# Designing a minibinder against CheW

The site on CheW, a chemotaxis protein here taken from Sporolactobacillaceae, poses a mixed chemical problem. A partner must supply hydrogen bonds to the edge of a strand, cover a patch of aliphatic side chains and accommodate the charged residues around both. The starting design is a 68-residue minibinder that approaches with a small sheet and a helix. Every structure and every statement about binding here is computed, not measured.

Target sequence: MNNSEVKVIVFHLNNETYGVPIKQVISIERMQHITRVPHISDVVKGVMNLRGAIIPVIDMQKRFKMGEGKEIGETRIIIVESDDITVGLMVDKANVVAEIQSEAIGETPEIVGGLEAEYIIGIAKWQNDDLLILLNLQRVLTNEELEIVKQIEV

Starting binder sequence: QLRRLPYGPNFLSERDEDGRYRYWDERYDRNGRKRRLLVEGDAEDEEEEEEAEEFARQVFDAYWDELQ

Modelled complex:
């Protein structure tokens, strides 16, 4: 058995390329109505009704301090699940599956930034010297945000 | 409106009246638990429909390969 590859869903935030491990992904949804929830974190856009389940949605541009996410035709909500926590990641575009060789995953430079550095698994070259930033869902949210998300998913 | 596609025994598609597509893959894992994956796409013509189906197929194939 050869585990030399990581398979990811490639998504975009502005001109930057990211990946989330595909085994954490359970669906890729079109943009839909998001209901705001009072007293919730700035980066949590609200909740959505996903076929009867209430799912919190994270504005990934706001999470990475790039601005606010835009609701355009290519906008997608990537539903991810890890450790019994399910959240939606609102991203600008998600239409590529990539297989990244483990050897191609380099160390994360400290210059990437404090909180952002903690949720990055690594950085890989992908297609024509494009960089792909690999994310770990379990570290994208602070402990406080995780507590809030757990209460919403009931 | 569920329609089985020729990419695998559990690969299904459906269309709403606006021409928007959903692609499903339902399989049982090694523990007998049912797993259902969904990819939604937009397609305005046959070329975009083929691209959406191919993306969904790639997602489902990659997921199940990783799960094995």
């Amino acid at each position: 058995m050869n585990n030399s590859e990581v398979k990811v869903i490639v998504f975009h935030l502005n001109n930057e390329t990211y990946g989330v491990p595909i085994k954490q992904v359970i669906s890729i949804e079109r943009m839909q109505h998001i209901t705001r929830v009072p007293h919730i974190s700035d980066v949590v856009k609200g909740v959505m009704n996903l076929r009867g389940a209430i799912i919190p949605v994270i504005d990934m541009q706001k999470r990475f301090k790039m601005g606010e996410g835009k609701e355009i035709g290519e906008t997608r909500i990537i539903i991810v699940e890890s450790d019994d926590i399910t959240v939606g990641l609102m991203v600008d575009k998600a239409n590529v599956v990539a297989e990244i060789q483990s050897e191609a995953i380099g160390e994360t430079p400290e210059i990437v930034g404090g909180l952002e550095a903690e949720y990055i698994i690594g950085i890989a070259k992908w297609q024509n010297d494009d960089l792909l930033i690999l994310l770990n869902l379990q570290r994208v949210l602070t402990n406080e945000e995780l507590e809030i998300v757990k209460q919403i998913e009931v | 409106q569920l329609r089985r596609l020729p990419y695998g025994p559990n690969f299904l598609s459906e269309r709403d009246e606006d021409g928007r597509y959903r692609y499903w893959d339902e399989r049982y894992d090694r523990n007998g638990r049912k797993r259902r994956l969904l990819v939604e796409g937009d397609a305005e013509d046959e070329e975009e429909e083929e691209e959406a189906e191919e993306f969904a197929r790639q997602v489902f194939d990659a997921y199940w390969d990783e799960l094995q």

At the start, L38 and E40 in the binder's third strand pair through their backbones with the target's I26 to I28 stretch. The binder's helix lays F55, V59 and Y63 over a surface that includes target I9, I22 and V97. Replacements always refer to the binder, and each trial is compared with the parent sequence, the best design up to that point.

## 1. Q58E/D61E/Y63L

For the Q58E/D61E/Y63L variant, the predicted verdict is an impaired binder. In the parent's helix, Q58 rests on target V97, Y63 covers target I22 and K23, and D61 has no lasting contact. The variant cannot be placed reliably, so its contacts are unknown. A new charge beside valine and the loss of an aromatic ring are both plausible costs.

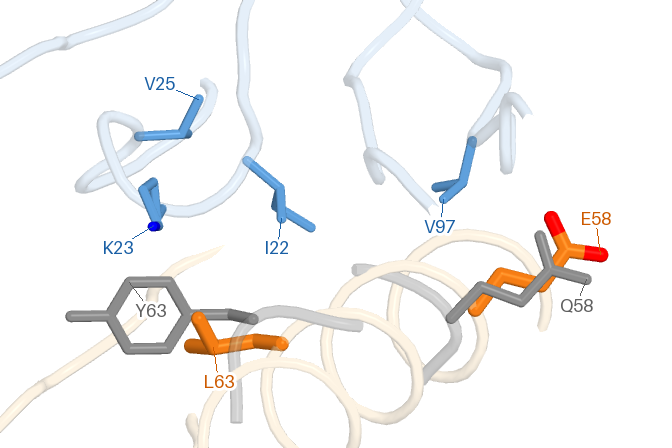
Y63L and Q58E near target I22, K23, V25 and V97, with old side chains gray, new ones orange and target residues blue. These views use one predicted model apiece and draw its polar contacts as dashes; the text follows the consensus of the predictions, so the two can differ.

## 2. G41K/D42W/Q58Y

The bottom line on G41K/D42W/Q58Y is much poorer predicted binding. In the parent's loop, the G41 backbone hydrogen-bonds to target R30, and D42 forms salt bridges with target R30 and R76. No dependable complex emerges. Removing an acid and adding lysine beside these arginines probably hurts, although the bulkier tyrosine at 58, by target V97, may contribute.

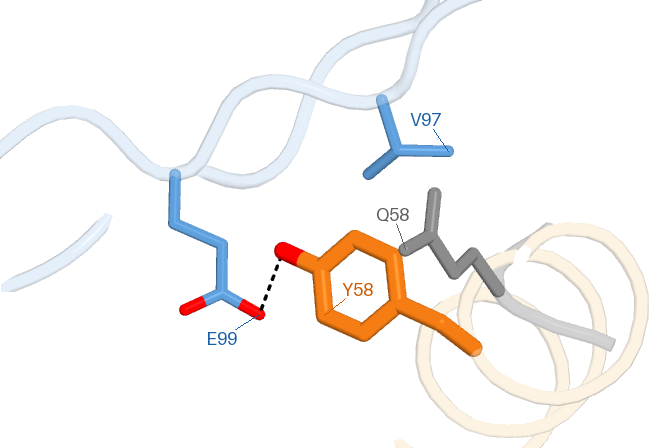
Q58Y beside target V97 and E99.

## 3. L38A/Q58L

When L38A/Q58L is introduced, the modelled complex is far weaker. Binder L38 pairs with the backbone of target I26 and I28 and lies against target S27, while Q58 touches target V97. The variant's position is uncertain. Alanine can make the same backbone bonds, but it buries less surface and favors strands less, which may loosen the pairing.

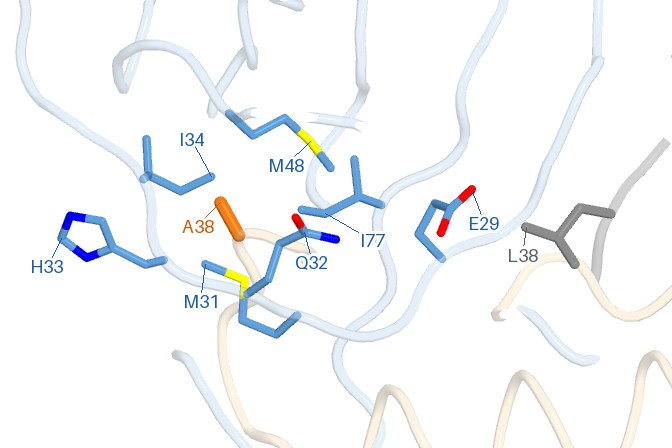
L38A, with the variant laid onto the parent's pose, and target residues including E29, M31, I34 and M48.

## 4. D16W/Q58L/A62R

With D16W/Q58L/A62R, predicted binding holds at about the parent's level. In the helix, L58 keeps the contact with target V97. Where A62 meets only target K7, R62 also reaches target I22 and V97 and forms a salt bridge with target E99. In the first strand, W16 loses the aspartate's glancing contact with target R30.

Binder E66 takes over from D65 as the salt-bridge partner of target K7, and binder D42 loses its bridge to target R76. Gains and losses may cancel, and the parent is retained. The tolerance of Q58L here points toward L38A as the problem in trial 3.

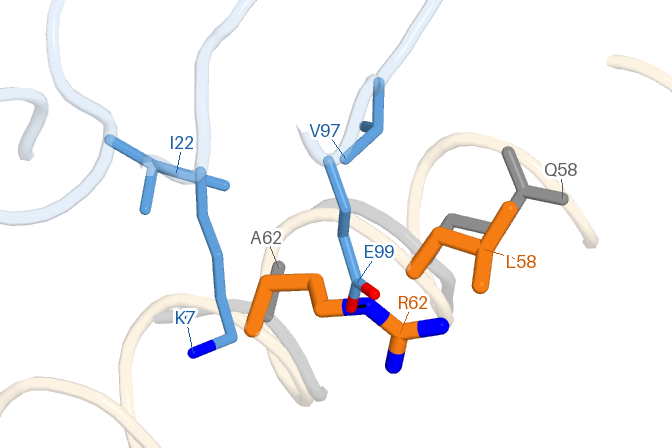
A62R and Q58L among target K7, I22, V97 and E99.

## 5. Y21S/A62R

Y21S/A62R is predicted to weaken binding, and the variant has no well-defined placement. In the parent, A62 touches target K7, and Y21 in the second strand hydrogen-bonds to target R30 through its backbone. Since A62R is tolerated in trial 4, suspicion falls on Y21S. Serine keeps the backbone groups, so the ring may matter indirectly, by supporting the binder's sheet.

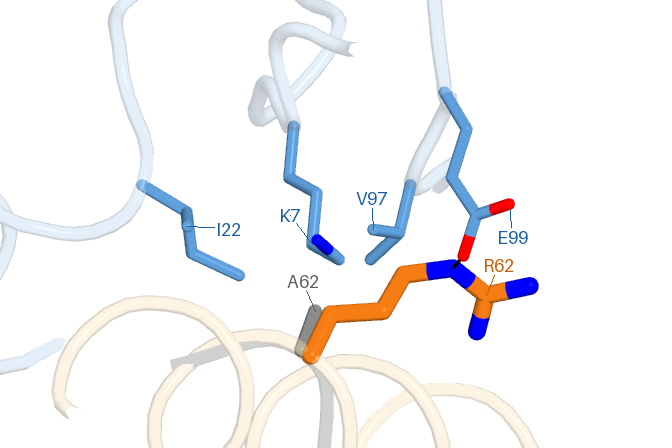
A62R near target K7, I22, V97 and E99.

## 6. D29E/L38I/V59F

The computed affinity of the D29E/L38I/V59F variant is higher than the parent's. In the helix, V59 touches target I9 and V97, whereas F59 covers target I9, I22 and V25. I38 preserves the strand pairing while its side chain moves from target S27 to R51. Binder R35 gains contact with target I26, and binder position 29 stays off the interface.

The ring probably fills the aliphatic patch better, and β-branched isoleucine suits a strand, but neither is tested alone. This variant becomes the parent sequence.

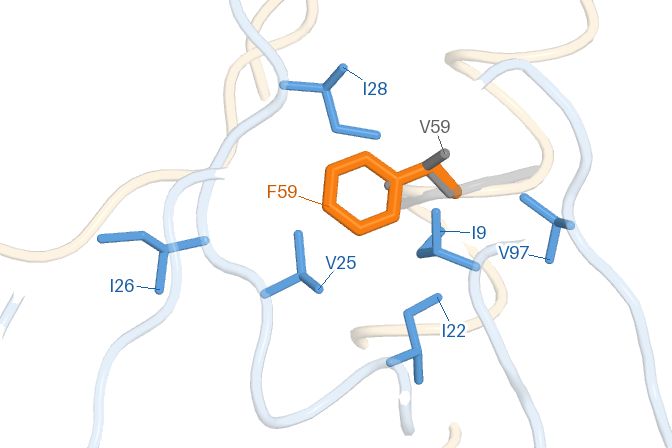
V59F among target I9, I22, V25, I26, I28 and V97.

## 7. E40K/F59Y

E40K/F59Y receives the verdict of a severely impaired binder in the prediction, with no trustworthy arrangement on the target. In this parent, E40 pairs with the backbone of target I28 and forms a salt bridge with target R51. Lysine would turn that attraction into repulsion, even while relieving the like-charge approach to target E29. Tyrosine at 59 would bring a hydroxyl into the nonpolar surroundings of target I9, I22 and V25. Either could account for the loss.

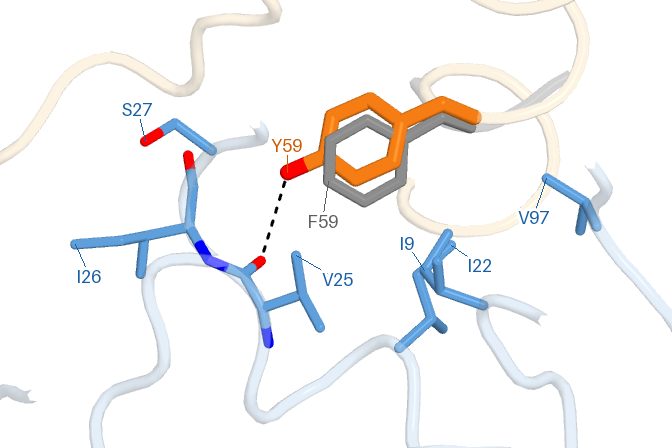
F59Y near target I9, I22, V25 and I26.

## 8. R36K/F55L/D65Y

For R36K/F55L/D65Y, the calculation comes down to much poorer binding. Binder F55 spans target I9, I28 and N95 to V97, D65 forms a salt bridge with target K7, and R36 only grazes target I26. The model cannot settle on a binding mode. Leucine may cover too little of the ring's broad footprint, and tyrosine cannot replace the charge at 65.

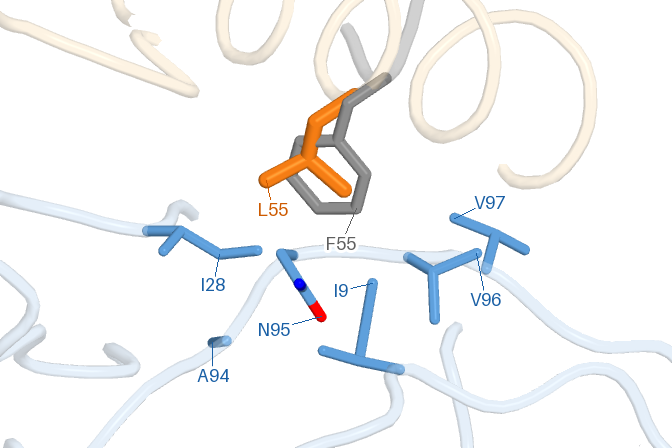
F55L against target I9, I28 and A94 to V97.

## 9. Y21K/Y63R/E66Q

Introducing Y21K/Y63R/E66Q gives a weaker predicted complex. In the helix, R63 gives up the tyrosine's contact with target K23, touches target I22 and hydrogen-bonds to the backbone of target V25. Q66 keeps the glutamate's contacts with target I22 and K23 and adds K7. K21 brushes target R30, where Y21 has no steady partner in this parent.

In the third strand, binder I38 loses its backbone bond to target I26, and binder R35 loses both its contact with I26 and its salt bridge to target E81. This fraying plausibly outweighs the new helix contacts.

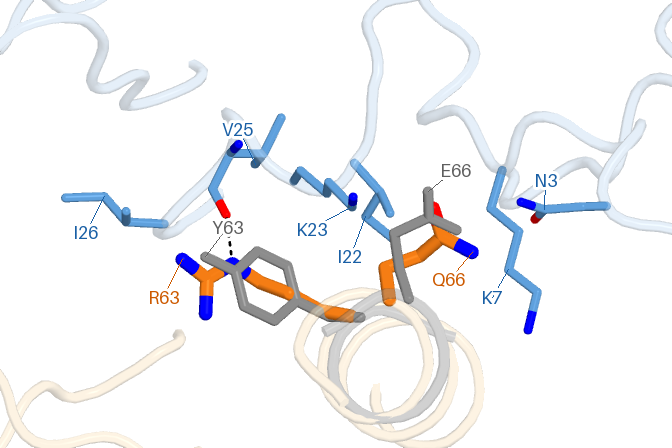
E66Q and Y63R near target K7, I22, K23 and V25.

## 10. L12Y/A52D

The predicted consequence of L12Y/A52D is that binding improves. Neither position, in the first strand and the helix respectively, has a steady target contact before or after. The backbone of binder G41 regains a hydrogen bond to target R30, but the contacts do not explain how the replacements help. Both are carried forward in the new parent sequence.

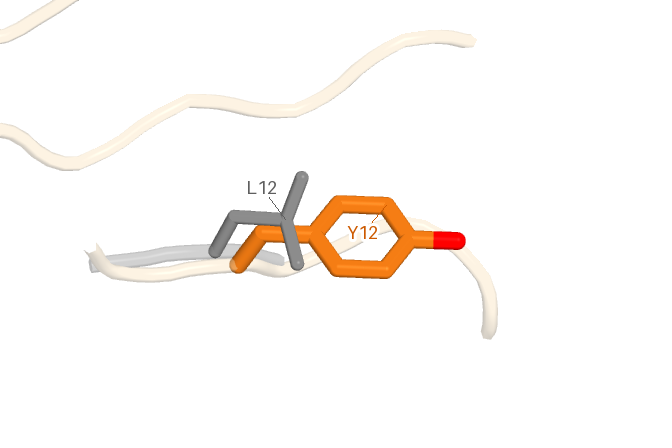
L12Y, with no target residue close enough to be drawn.

## 11. R20D/R35K/F59V

R20D/R35K/F59V greatly weakens modelled binding and leaves the binder without a reliable position. Binder F59 now covers target I9, I22, V25 and I26, and valine would probably leave part of that surface bare. Lysine may not reproduce the hold of binder R35 on target I26 and E81. R20D removes a positive charge beside target R30, which looks helpful, but any benefit is hidden in the combination.

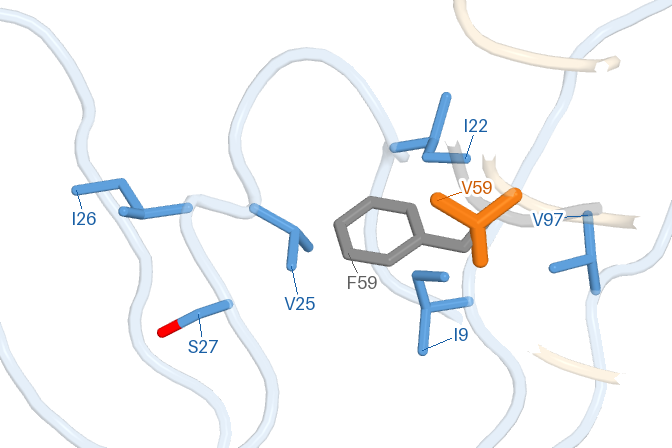
F59V facing target I9, I22, V25 and I26.

## 12. E40Q/Q58V/F59I

Compared with the parent, the E40Q/Q58V/F59I variant has far lower predicted affinity, and its interface is unresolved. Binder E40 ordinarily bonds to the backbone of target I28 and R30, while Q58 rests on target V97. Isoleucine at 59 stays nonpolar but lacks the ring's reach across the patch around target I22. Adjacent β-branched residues may also strain the helix.

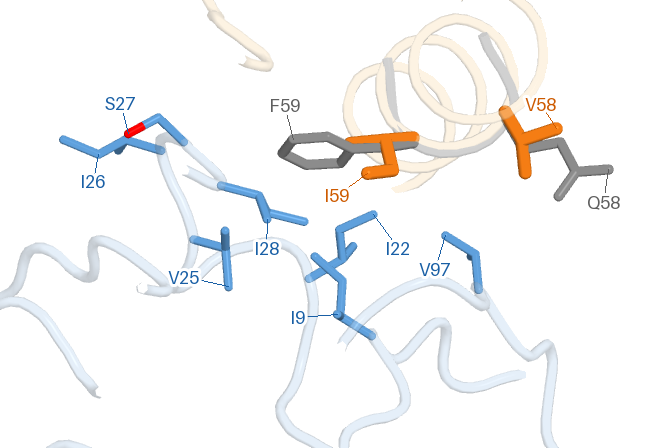
F59I and Q58V near target I9, I22, V25 and V97.

## 13. D16V/F55M/Q58L

On D16V/F55M/Q58L, the computed verdict is a greatly impaired binder, with no convincing docked structure. In this parent, D16 forms a salt bridge with target R30, which valine cannot make. Flexible methionine may be a poor substitute for the flat F55 ring around target I28 and V97. Q58L, also beside V97, is the least likely cause given trial 4.

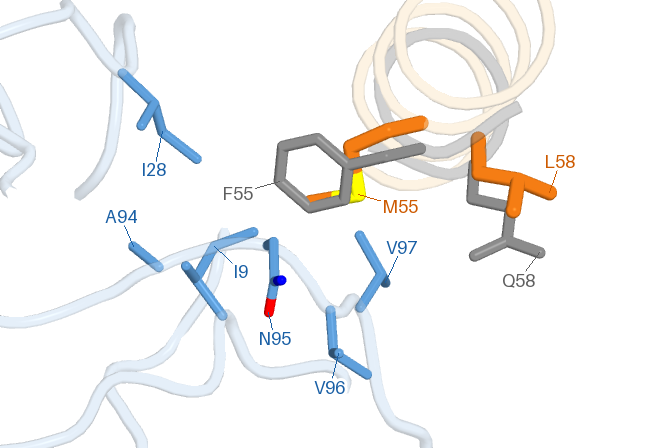
F55M and Q58L by target I9, I28 and A94 to V97.

## 14. E40Q/Q58L/Y63M

The upshot of E40Q/Q58L/Y63M is much poorer expected binding. Q40 loses the glutamate's hydrogen bonds to the backbone of target I28 and R30 and only skims that region. L58 stays on target V97, and position 63 shifts from target K23 to I22.

Binder D52 gains a salt bridge to target R30, but binder D16 loses its own and binder R35 leaves target I26. The strand contacts appear to slip, suggesting that even the similarly sized glutamine cannot stand in for E40, although Y63M may share responsibility.

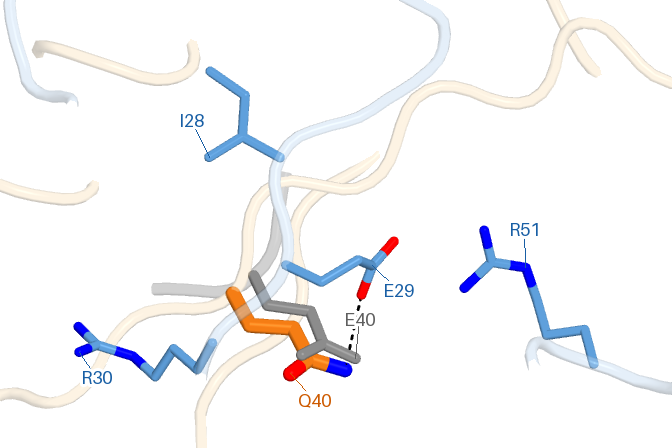
E40Q beside target I28, E29, R30 and R51.

## 15. F55Y/E66Y

Once F55Y/E66Y is introduced, the complex is predicted to be far weaker, and its geometry is uncertain. Tyrosine at 55 keeps the ring but adds a hydroxyl that may be costly to bury near target I9, I28 and V97. At 66, where glutamate lies against target I22 and K23, it adds bulk and removes an acid from a lysine-rich area. The two effects cannot be separated.

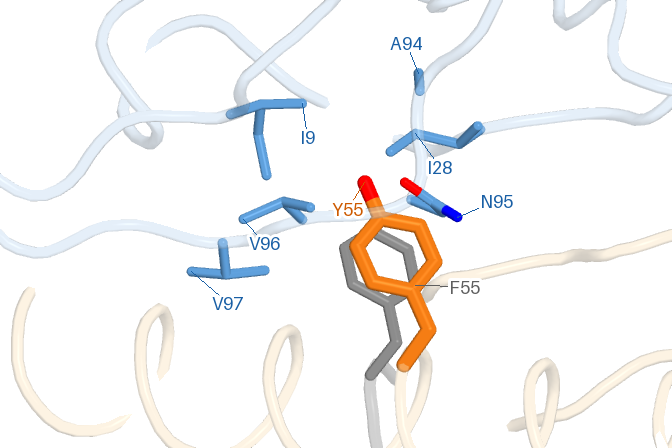
F55Y near target I9, I28 and A94 to V97.

## 16. R20M/E49A/E53L

Under R20M/E49A/E53L, binding is predicted to improve. In the second strand, R20 lies against target R30 despite their like charges, and M20 keeps the contact without the repulsion. Positions 49 and 53 have no steady target contact in either design, though alanine and leucine may stabilize the helix. Charge relief is a reasonable inference, but it is not isolated, and R20D does not rescue trial 11. All three replacements are kept.

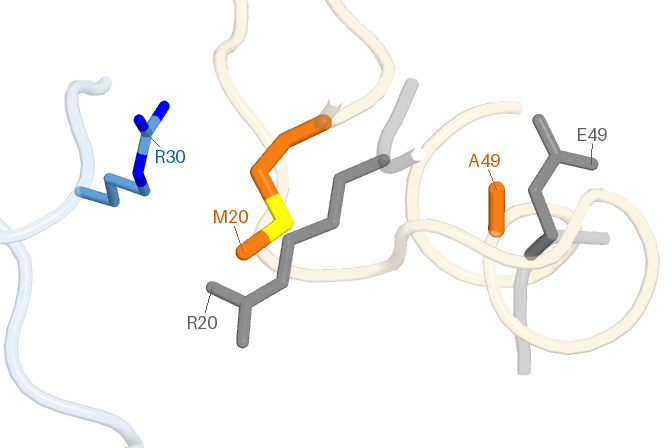
R20M and E49A, with target R30.

## The resulting design

The best design is the trial 16 variant, which combines L12Y, R20M, D29E, L38I, E49A, A52D, E53L and V59F. It is predicted to bind far better than the starting design, with a confidently modelled interface.

Final binder sequence: QLRRLPYGPNFYSERDEDGMYRYWDERYERNGRKRRLIVEGDAEDEEEAEEDLEFARQFFDAYWDELQ

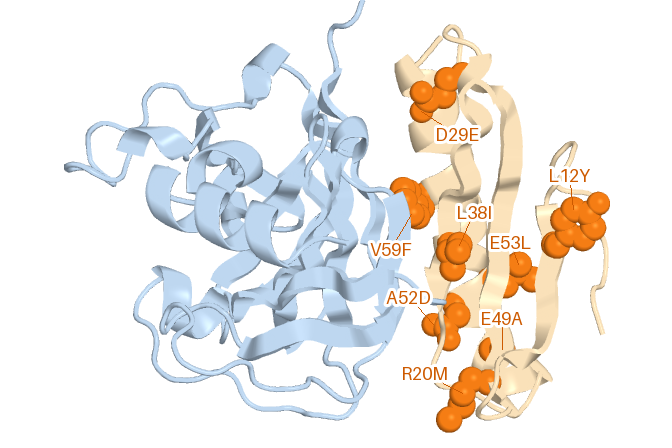
The whole final complex, with the target pale blue, the binder pale orange and side chains that differ from the start as orange spheres.

## What this target wants

The predictions favor an intact strand pairing with target I26 and I28, carried by binder positions 38 and 40. Position 38 suits a substantial aliphatic residue such as isoleucine, and position 40 suits glutamate, within reach of target R51. Beside the strand, they favor phenylalanine at binder positions 55 and 59, covering target I9, I22, V25, I28 and V97.

Around the rim, the favored design is mostly complementary in charge. Binder D16 and D18 meet target R30, D42 meets target R76, D65 meets target K7, and R33 and R35 meet target E81. Neutral M20 lies against target R30, and Y63 rests on target K23. Leucine at 58 and arginine at 62 appear tolerable, without a predicted gain.

The modelled outcomes argue against smaller or hydroxyl-bearing side chains at 55 and 59, alanine at 38, loss of the acid at 40, and replacement of Y21 or Y63. Because every trial combines replacements, these preferences remain inferences, best supported where several variants agree, as at positions 40, 55 and 59.